# Minibinder design against dTTP/UTP pyrophosphatase

The target was dTTP/UTP pyrophosphatase from Gammaproteobacteria.

Target sequence: MTNALVLASASPRRLELLTQIGINAIVQPADIDESPRSGESGKALVKRLARSKCESVESEMPVLAADTVVVRGSRVYGKPMNQAHGVDMLLSLSRAEHTVITSVCVKSEEHIHVSTVESNVTFTHIDEHTANRYWNTGEPLGKAGSYAIQGLGAVFVERLKGSYSNVVGLPLFETAQLLSKVGLDCFAEKSCE

Starting minibinder: QYHRRKGESYYDFDLRLAKELLRQKGLDPNEEFYIYAYYDENGRLSMMIIIYKGERYDFDLTQ

Structure prediction before any mutation:
Amino acid sequence: MTNALVLASASPRRLELLTQIGINAIVQPADIDESPRSGESGKALVKRLARSKCESVESEMPVLAADTVVVRGSRVYGKPMNQAHGVDMLLSLSRAEHTVITSVCVKSEEHIHVSTVESNVTFTHIDEHTANRYWNTGEPLGKAGSYAIQGLGAVFVERLKGSYSNVVGLPLFETAQLLSKVGLDCFAEKSCE
Amino acid sequence: QYHRRKGESYYDFDLRLAKELLRQKGLDPNEEFYIYAYYDENGRLSMMIIIYKGERYDFDLTQ
Repeated sequence: MTNALVLASASPRRLELLTQIGINAIVQPADIDESPRSGESGKALVKRLARSKCESVESEMPVLAADTVVVRGSRVYGKPMNQAHGVDMLLSLSRAEHTVITSVCVKSEEHIHVSTVESNVTFTHIDEHTANRYWNTGEPLGKAGSYAIQGLGAVFVERLKGSYSNVVGLPLFETAQLLSKVGLDCFAEKSCE
Repeated sequence: QYHRRKGESYYDFDLRLAKELLRQKGLDPNEEFYIYAYYDENGRLSMMIIIYKGERYDFDLTQ
């Protein structure tokens, strides 16, 4: 078959990224409690959530899930709940470096594989007026840290150190490595020709 | 107490508030902790979850 898996995520960005590398994903969103638990740093939270989403879906096909958080110092940033929250996140990340952490989980019937990737993003200054205007575009909705580097949010990004696709929401280099372990080859169409 | 000071960055306010909340619990604010901040639709900080030395503390800030 032609590189098919179940994507246990509602993220359009992750579906697009998988399509980019030749994976035919069947979307089956996971619906789990995403609040932090005892002992959880942002990294620990995202690792647990990626694995939990992956484990929540039963399939004979491979299952892939991921989760993304943003961290600046002691503060962990998930998806904004509303405008006030999203604007606060942007202002809290203004003129500073933050870390984007995405964890990817891929399972087959007998094995589960996890990879966690960090990338550093430096924001320029963002004032309240600009943050509200950006929120009103709708782009921040559903995105950890209230921005999208692949969209209008790019205008806030002064520097990226690490993996671009990780910041978008799915680190494609590491994902391809995990997919190979469950028998999926991103170059399969090329080999059949 | 729950208000950002003149000239204080939004991040520095969150950090200062988190340290104050930890002190109210008798906990050492110089230890490692992580915070999750939530704002209501009026732009007020409504809840802070602090993970401190492996324990979760929930602070309702609407009172």

All structures, and the effect of every swap, came from computational prediction rather than measurement.

## Helix 1 and the strand contacts

Round 1 changed the binder's Asp14 to Arg, Glu41 to Gln and Ile51 to Thr. Against the target, the variant was predicted to perform far worse than the starting design. Asp14, in helix 1, had formed a salt bridge with target Arg75 while lying near target Asp88. Arginine reversed this, pairing with Asp88 but facing a like charge in Arg75. Loop residue Gln41 lost a faint touch on target Asn82. In strand 2, Thr51 still met target Gly39 and added a hydrogen bond to the target's Glu40 backbone, but binder Tyr11 and Gly54 lost hydrogen bonds. The charge reversal was a plausible cause, though untested alone.

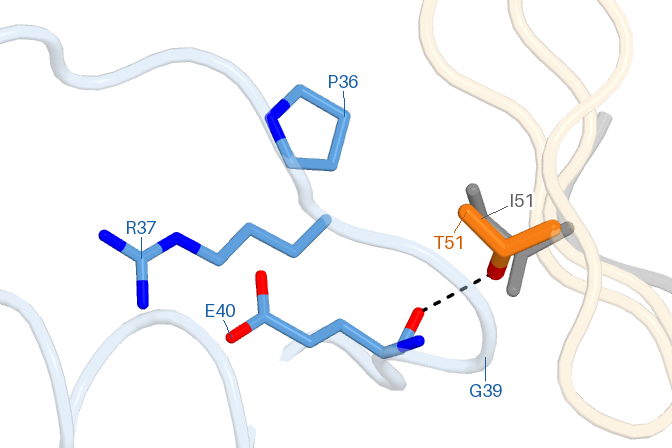
Ile51 to Thr beside target Pro36, Arg37, Gly39 and Glu40, with the old side chain gray, the new one orange and target residues blue. Here and below, any dashes link polar atoms that lie close in one sampled model; the description keeps to bonds found in a majority of the models.

Round 2 swapped Tyr34 to Asn and Tyr38 to Trp, both in binder strand 1. Predicted affinity fell far below that of the working design, still the starting sequence. The short asparagine left target Ser41 for Val76, while tryptophan kept target Met81 and also reached Pro36. Binder Tyr11 and Tyr36 lost hydrogen bonds to the target backbone, suggesting that the fit had shifted beyond the swapped sites.

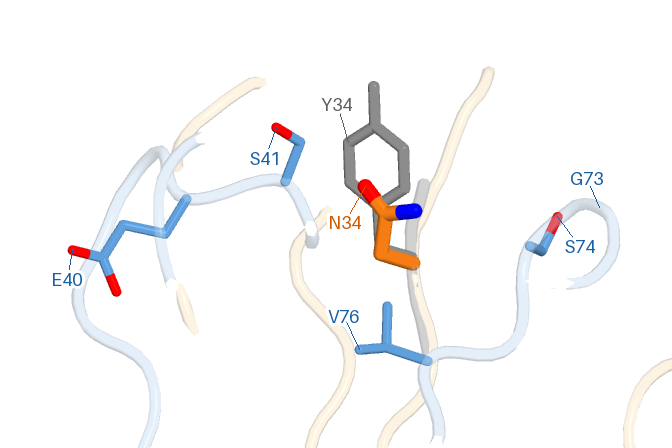
Tyr34 to Asn, with target Ser41, Ser74 and Val76.

In round 3, with the binder's Asp14 to Asn, Tyr39 to Glu and Glu41 to Arg, modelled binding got much worse. The variant could not be placed reliably, leaving only the old contacts to reason from. Asn14 lacked the charge that had paired with target Arg75. Tyr39, in strand 1, had rested on target Ala84, His85 and Asp88 and hydrogen-bonded to that aspartate, which a glutamate might repel.

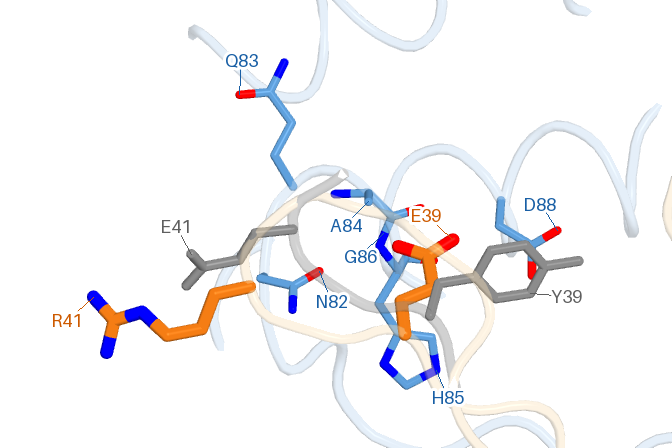
Tyr39 to Glu and Glu41 to Arg, laid onto the earlier design's pose near target Asn82, Ala84, His85 and Asp88.

The round 4 variant, Tyr36 to Leu with Arg56 to His, was predicted to perform far worse than the working design. Its position on the target was also uncertain. Binder Tyr36, in strand 1, had filled the space by target Pro36, Leu45 and Val76, and Arg56, in strand 3, had hydrogen-bonded to the backbone of that proline. Leucine may have covered the hydrophobic patch less well than a ring, or histidine may have been too short.

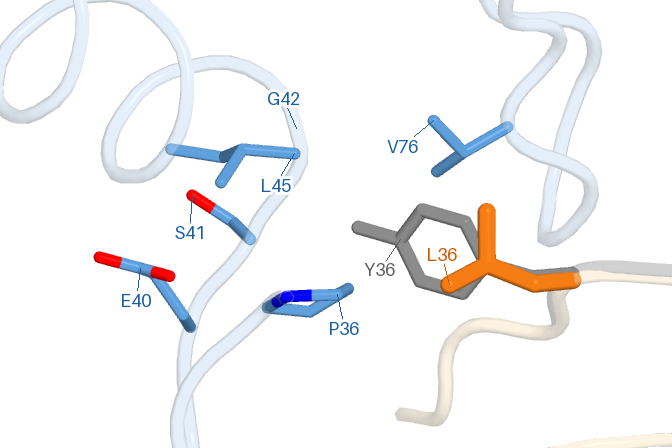
Tyr36 to Leu, with target Pro36, Leu45 and Val76.

Round 5 combined Tyr11 to Phe, Glu41 to Arg and Ile49 to Phe on the binder, and computed affinity decreased. In helix 1, Phe11 still lay against target Arg72 and Ser92, but lost Arg75 and, having no hydroxyl, the hydrogen bond to the target's Ser74 backbone. Phe49 in strand 2 met target Pro36 as isoleucine had, and Arg41 only grazed target Asn82. The clearest contact changes were at position 11, which did not prove it responsible.

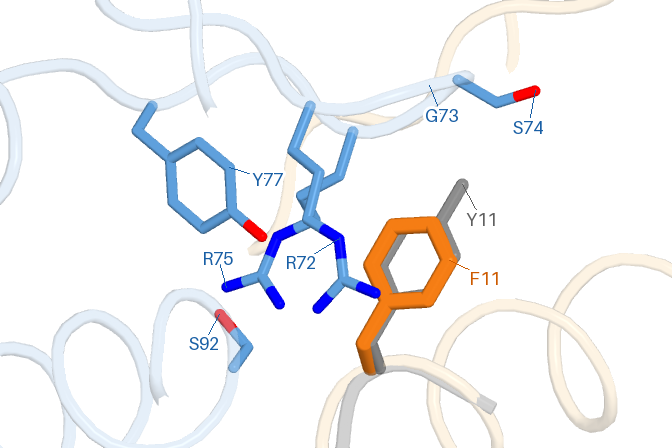
Tyr11 to Phe, with target Arg72, Ser74, Arg75 and Ser92.

When round 6 took the binder's Tyr11 to Gln, Leu15 to His and Arg56 to Trp, predicted binding got much worse. No dependable complex emerged. Glutamine removed the ring that had lain on target Arg72 and Arg75, and tryptophan replaced the flexible hydrogen-bond donor at position 56. Leu15 had only brushed target Ser74, so any harm from histidine may have arisen in the packing of helix 1 itself.

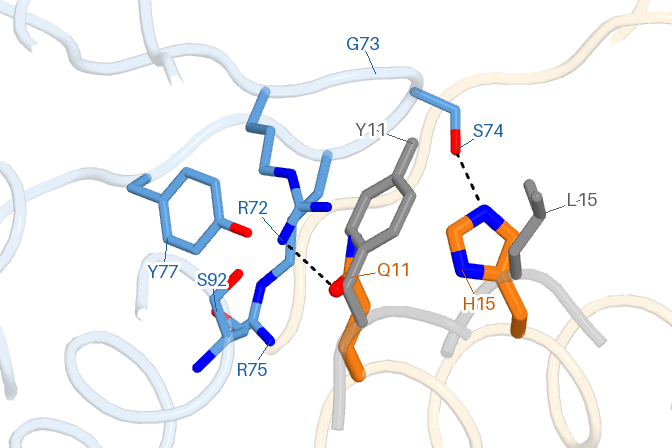
Tyr11 to Gln and Leu15 to His, with target Arg72, Ser74, Arg75 and Ser92.

## Strand 1 and the target's Pro36 loop

Round 7 swapped the binder's Ile35 to Ala and Tyr39 to Leu. The variant was predicted to perform on par with the working design and was not kept. Ala35 lost its packing on target Arg75 but retained backbone pairing with target Ser74 and Val76. Leu39 gave up target Ala84 and the hydrogen bond to Asp88, yet still lay on His85 and Asp88 and bonded to Asn82 through its backbone. Binder Tyr11 and Tyr36 again lost hydrogen bonds, so those losses need not have explained round 2. The main chain of strand 1 appeared to do much of the work here.

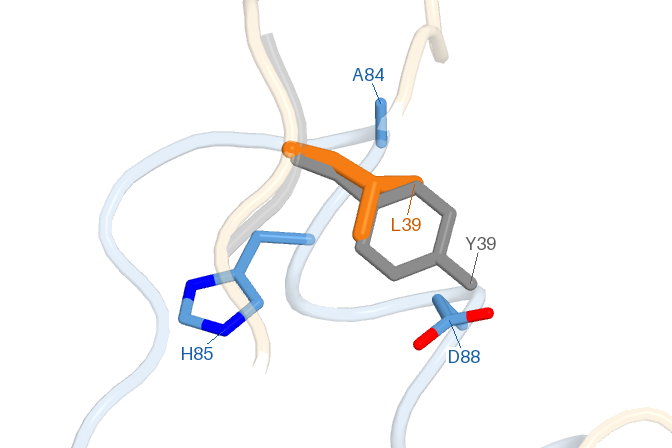
Tyr39 to Leu, with target Ala84, His85 and Asp88.

Round 8 put Tyr34 to Asn, Glu41 to Tyr and Arg56 to Trp on the binder, and expected affinity dropped steeply. Asn34 again left target Ser41 for Val76, this time also bonding to the Ser74 backbone. Trp56 traded arginine's hydrogen bond for packing on target Pro36 and Arg37, while Tyr41 remained peripheral. Binder Gly54 gained a hydrogen bond to target Ser38, but binder Tyr36 lost target Leu45 and Glu40, and binder Ile49 lost target Pro36. The new contacts apparently did not compensate.

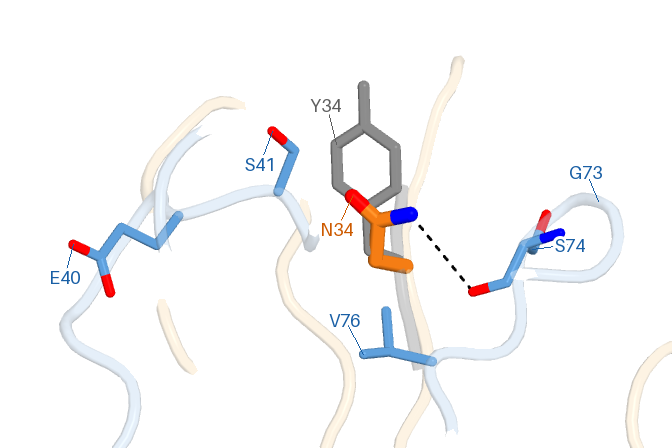
Tyr34 to Asn, with target Glu40, Ser41, Ser74 and Val76.

With the single swap of round 9, Ile51 to Met, predicted binding got better, and this became the working design. Isoleucine had reached only target Gly39, whereas methionine lay along target Pro36, Arg37, Ser38 and Gly39. Binder Arg56 also settled against target Ser38, although binder Ile49 left target Pro36 and binder Gly54 lost its backbone bond to target Gly39. A long, unbranched side chain seemed able to follow this loop in a way that the branched isoleucine and threonine could not.

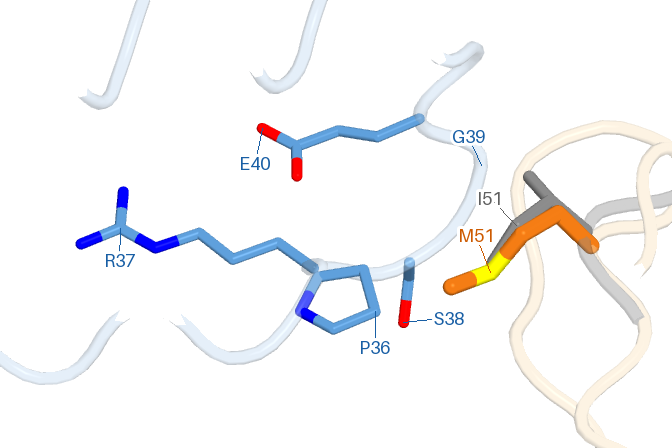
Ile51 to Met, with target Pro36, Arg37, Ser38 and Gly39.

The round 10 variant, Leu15 to Ile with Tyr36 to Phe, was predicted to outperform the working design, and both swaps were carried forward. Binder Phe36 covered target Pro36, Leu45 and Val76 just as tyrosine had, and Ile15 still only skimmed target Ser74. The contacts did not explain the gain, but the hydroxyl at position 36 was evidently dispensable in the model.

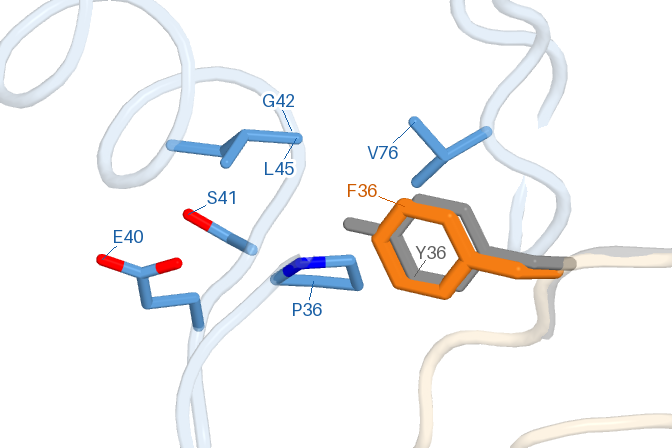
Tyr36 to Phe, with target Pro36, Leu45 and Val76.

## The binder's loops

Round 11 changed the binder's Lys53 to Asp, and computed affinity roughly matched the working design, which was retained. Neither side chain made lasting contact with the target from this loop, probably why a charge reversal mattered so little.

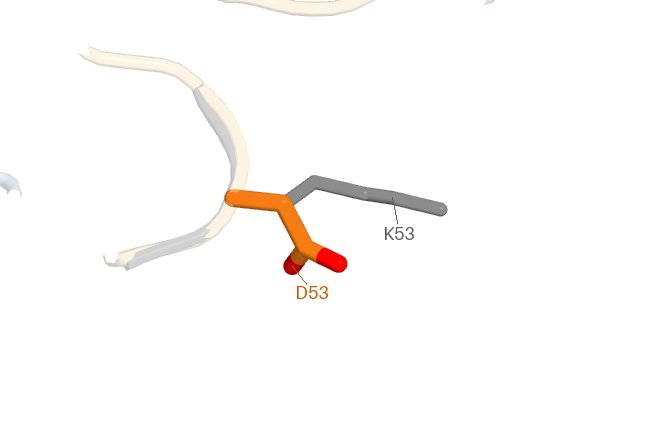
Lys53 to Asp, with no target residue close enough to draw.

For Lys6 to Pro in round 12, modelled binding stayed about where it was, and the swap was set aside. This binder loop position was off the interface before and after, and seemed to tolerate proline's restricted backbone.

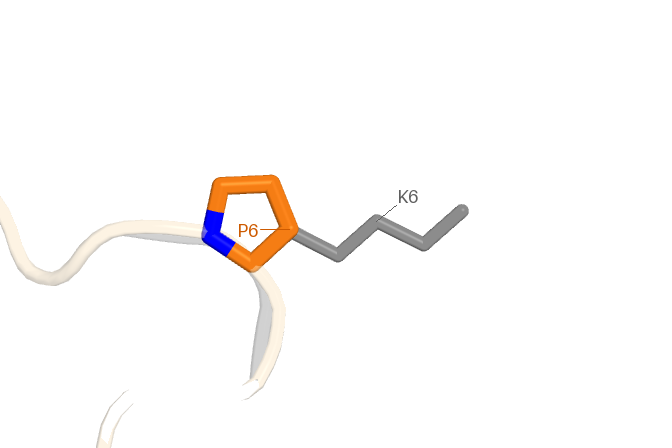
Lys6 to Pro, with no target residue near enough to show.

## Around target Ser74 and Arg75

Round 13 swapped the binder's Ile15 to Val, Ile35 to Lys and Met51 to Val. The variant was predicted to perform far worse than the working design. It had no trustworthy placement, so the reasons were conjecture. Lysine would bring a positive charge to where isoleucine had packed on target Arg75, a liability that alanine in round 7 had not carried. Val51 would restore a short, branched side chain beside the target's Pro36 loop.

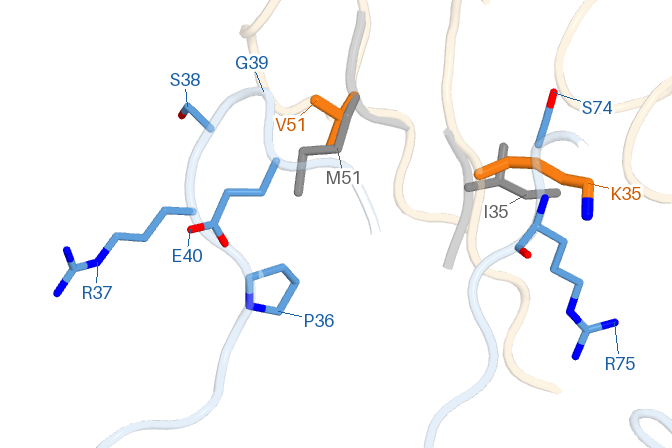
Met51 to Val and Ile35 to Lys, laid onto the earlier design's pose beside target Pro36 to Glu40, Ser74 and Arg75.

Round 14 brought Tyr34 to Arg, Glu55 to Gln and Arg56 to Lys to the binder, and predicted affinity decreased. Arg34 moved from target Ser41 to Ser74. In strand 3, Gln55 remained marginal and Lys56 preserved arginine's contacts with target Pro36 and Ser38. However, binder Met51 lost target Ser38 and Gly39, and binder Tyr11 lost a hydrogen bond to the target's Arg72 backbone. Reduced coverage of the loop may have contributed.

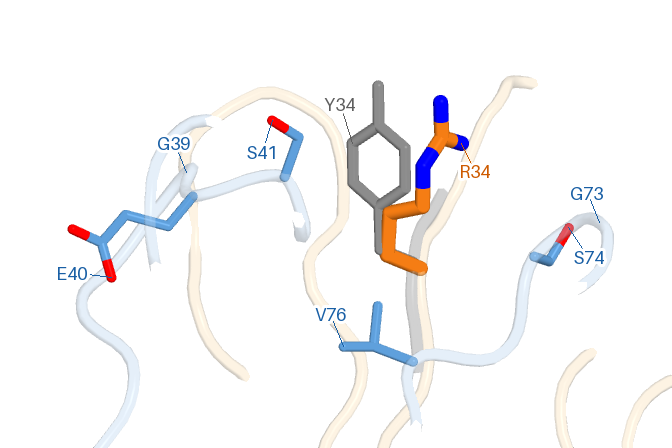
Tyr34 to Arg, with target Gly39, Ser41 and Ser74.

In round 15, with the binder's Tyr11 to Phe, Tyr34 to Trp and Gly54 to Phe, expected binding was about unchanged, and the working design stood. Phe11 lost target Arg75 and the hydrogen bonds to the Arg72 and Ser74 backbone. Trp34, unlike asparagine or arginine, held target Ser41 while extending to Ser74 and Val76. Phe54, in a loop, scarcely met the target, though binder Glu55 gained a backbone bond with target Gly39. Gains may have offset losses, or the Tyr11 hydroxyl may have mattered little.

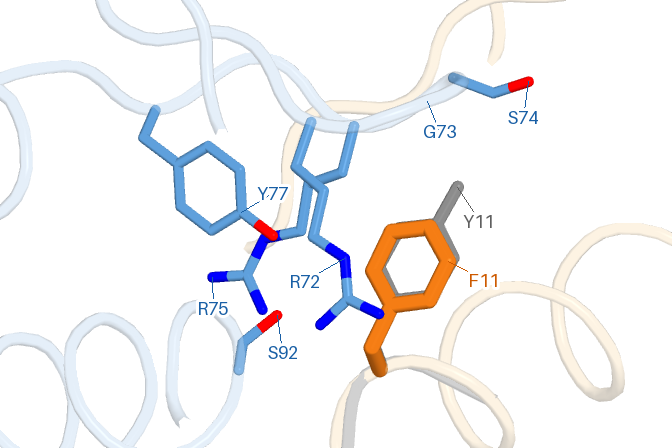
Tyr11 to Phe, with target Arg72, Ser74, Arg75 and Ser92.

The round 16 variant, Ser9 to Glu, Glu31 to Lys and Ala37 to Val, was predicted to perform better than the working design and replaced it. In binder strand 1, Val37 kept the backbone hydrogen bond to target His85 and added packing on target Arg75, whose aliphatic stem suits a small hydrophobic neighbor. Binder Asp14 gained a hydrogen bond to target Ser92. Loop positions 9 and 31 had no stable target contact before or after, making valine the likeliest contributor, although it was never tested alone.

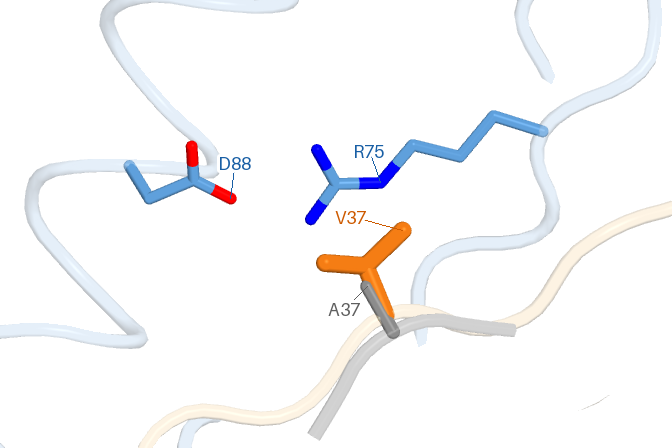
Ala37 to Val, with target Arg75 and Asp88.

## The complex as a whole

The best design carried Ser9 to Glu, Leu15 to Ile, Glu31 to Lys, Tyr36 to Phe, Ala37 to Val and Ile51 to Met. It was predicted to bind far better than the start, with a confidently modelled interface.

Final minibinder: QYHRRKGEEYYDFDIRLAKELLRQKGLDPNKEFYIFVYYDENGRLSMMIIMYKGERYDFDLTQ

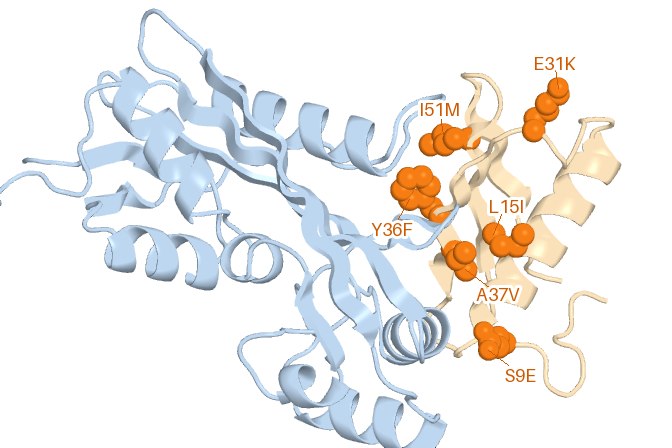
The final complex, with the target pale blue, the binder pale orange and side chains that differ from the start as orange spheres.

## What the target wants from a binder

The predictions favored a binder strand whose backbone paired with target Ser74 and Val76 and hydrogen-bonded to His85 and Asn82. On that strand, they favored a large aromatic at position 34 reaching target Ser41, and phenylalanine at 36 over target Pro36, Leu45 and Val76. Aliphatic residues suited positions 35 and 37 beside target Arg75, and tyrosine or leucine suited 39 against target His85 and Asp88.

In helix 1, the favored design kept Tyr10 on target Leu91 and Ser92, an aromatic at 11 on target Arg72, and Asp14 paired with target Arg75. Along the target's Pro36 to Gly39 loop, it kept Arg56 and used methionine at 51, the only improvement traced to a single swap.

The modelled results argued against positive charge at binder positions 14 or 35, an acid at 39, asparagine or arginine at 34, short branched residues at 51 and rings at 56. Every variant that replaced binder Glu41 also fared worse, despite its slight contact. All of these cautions came from combined swaps, so each remains an inference.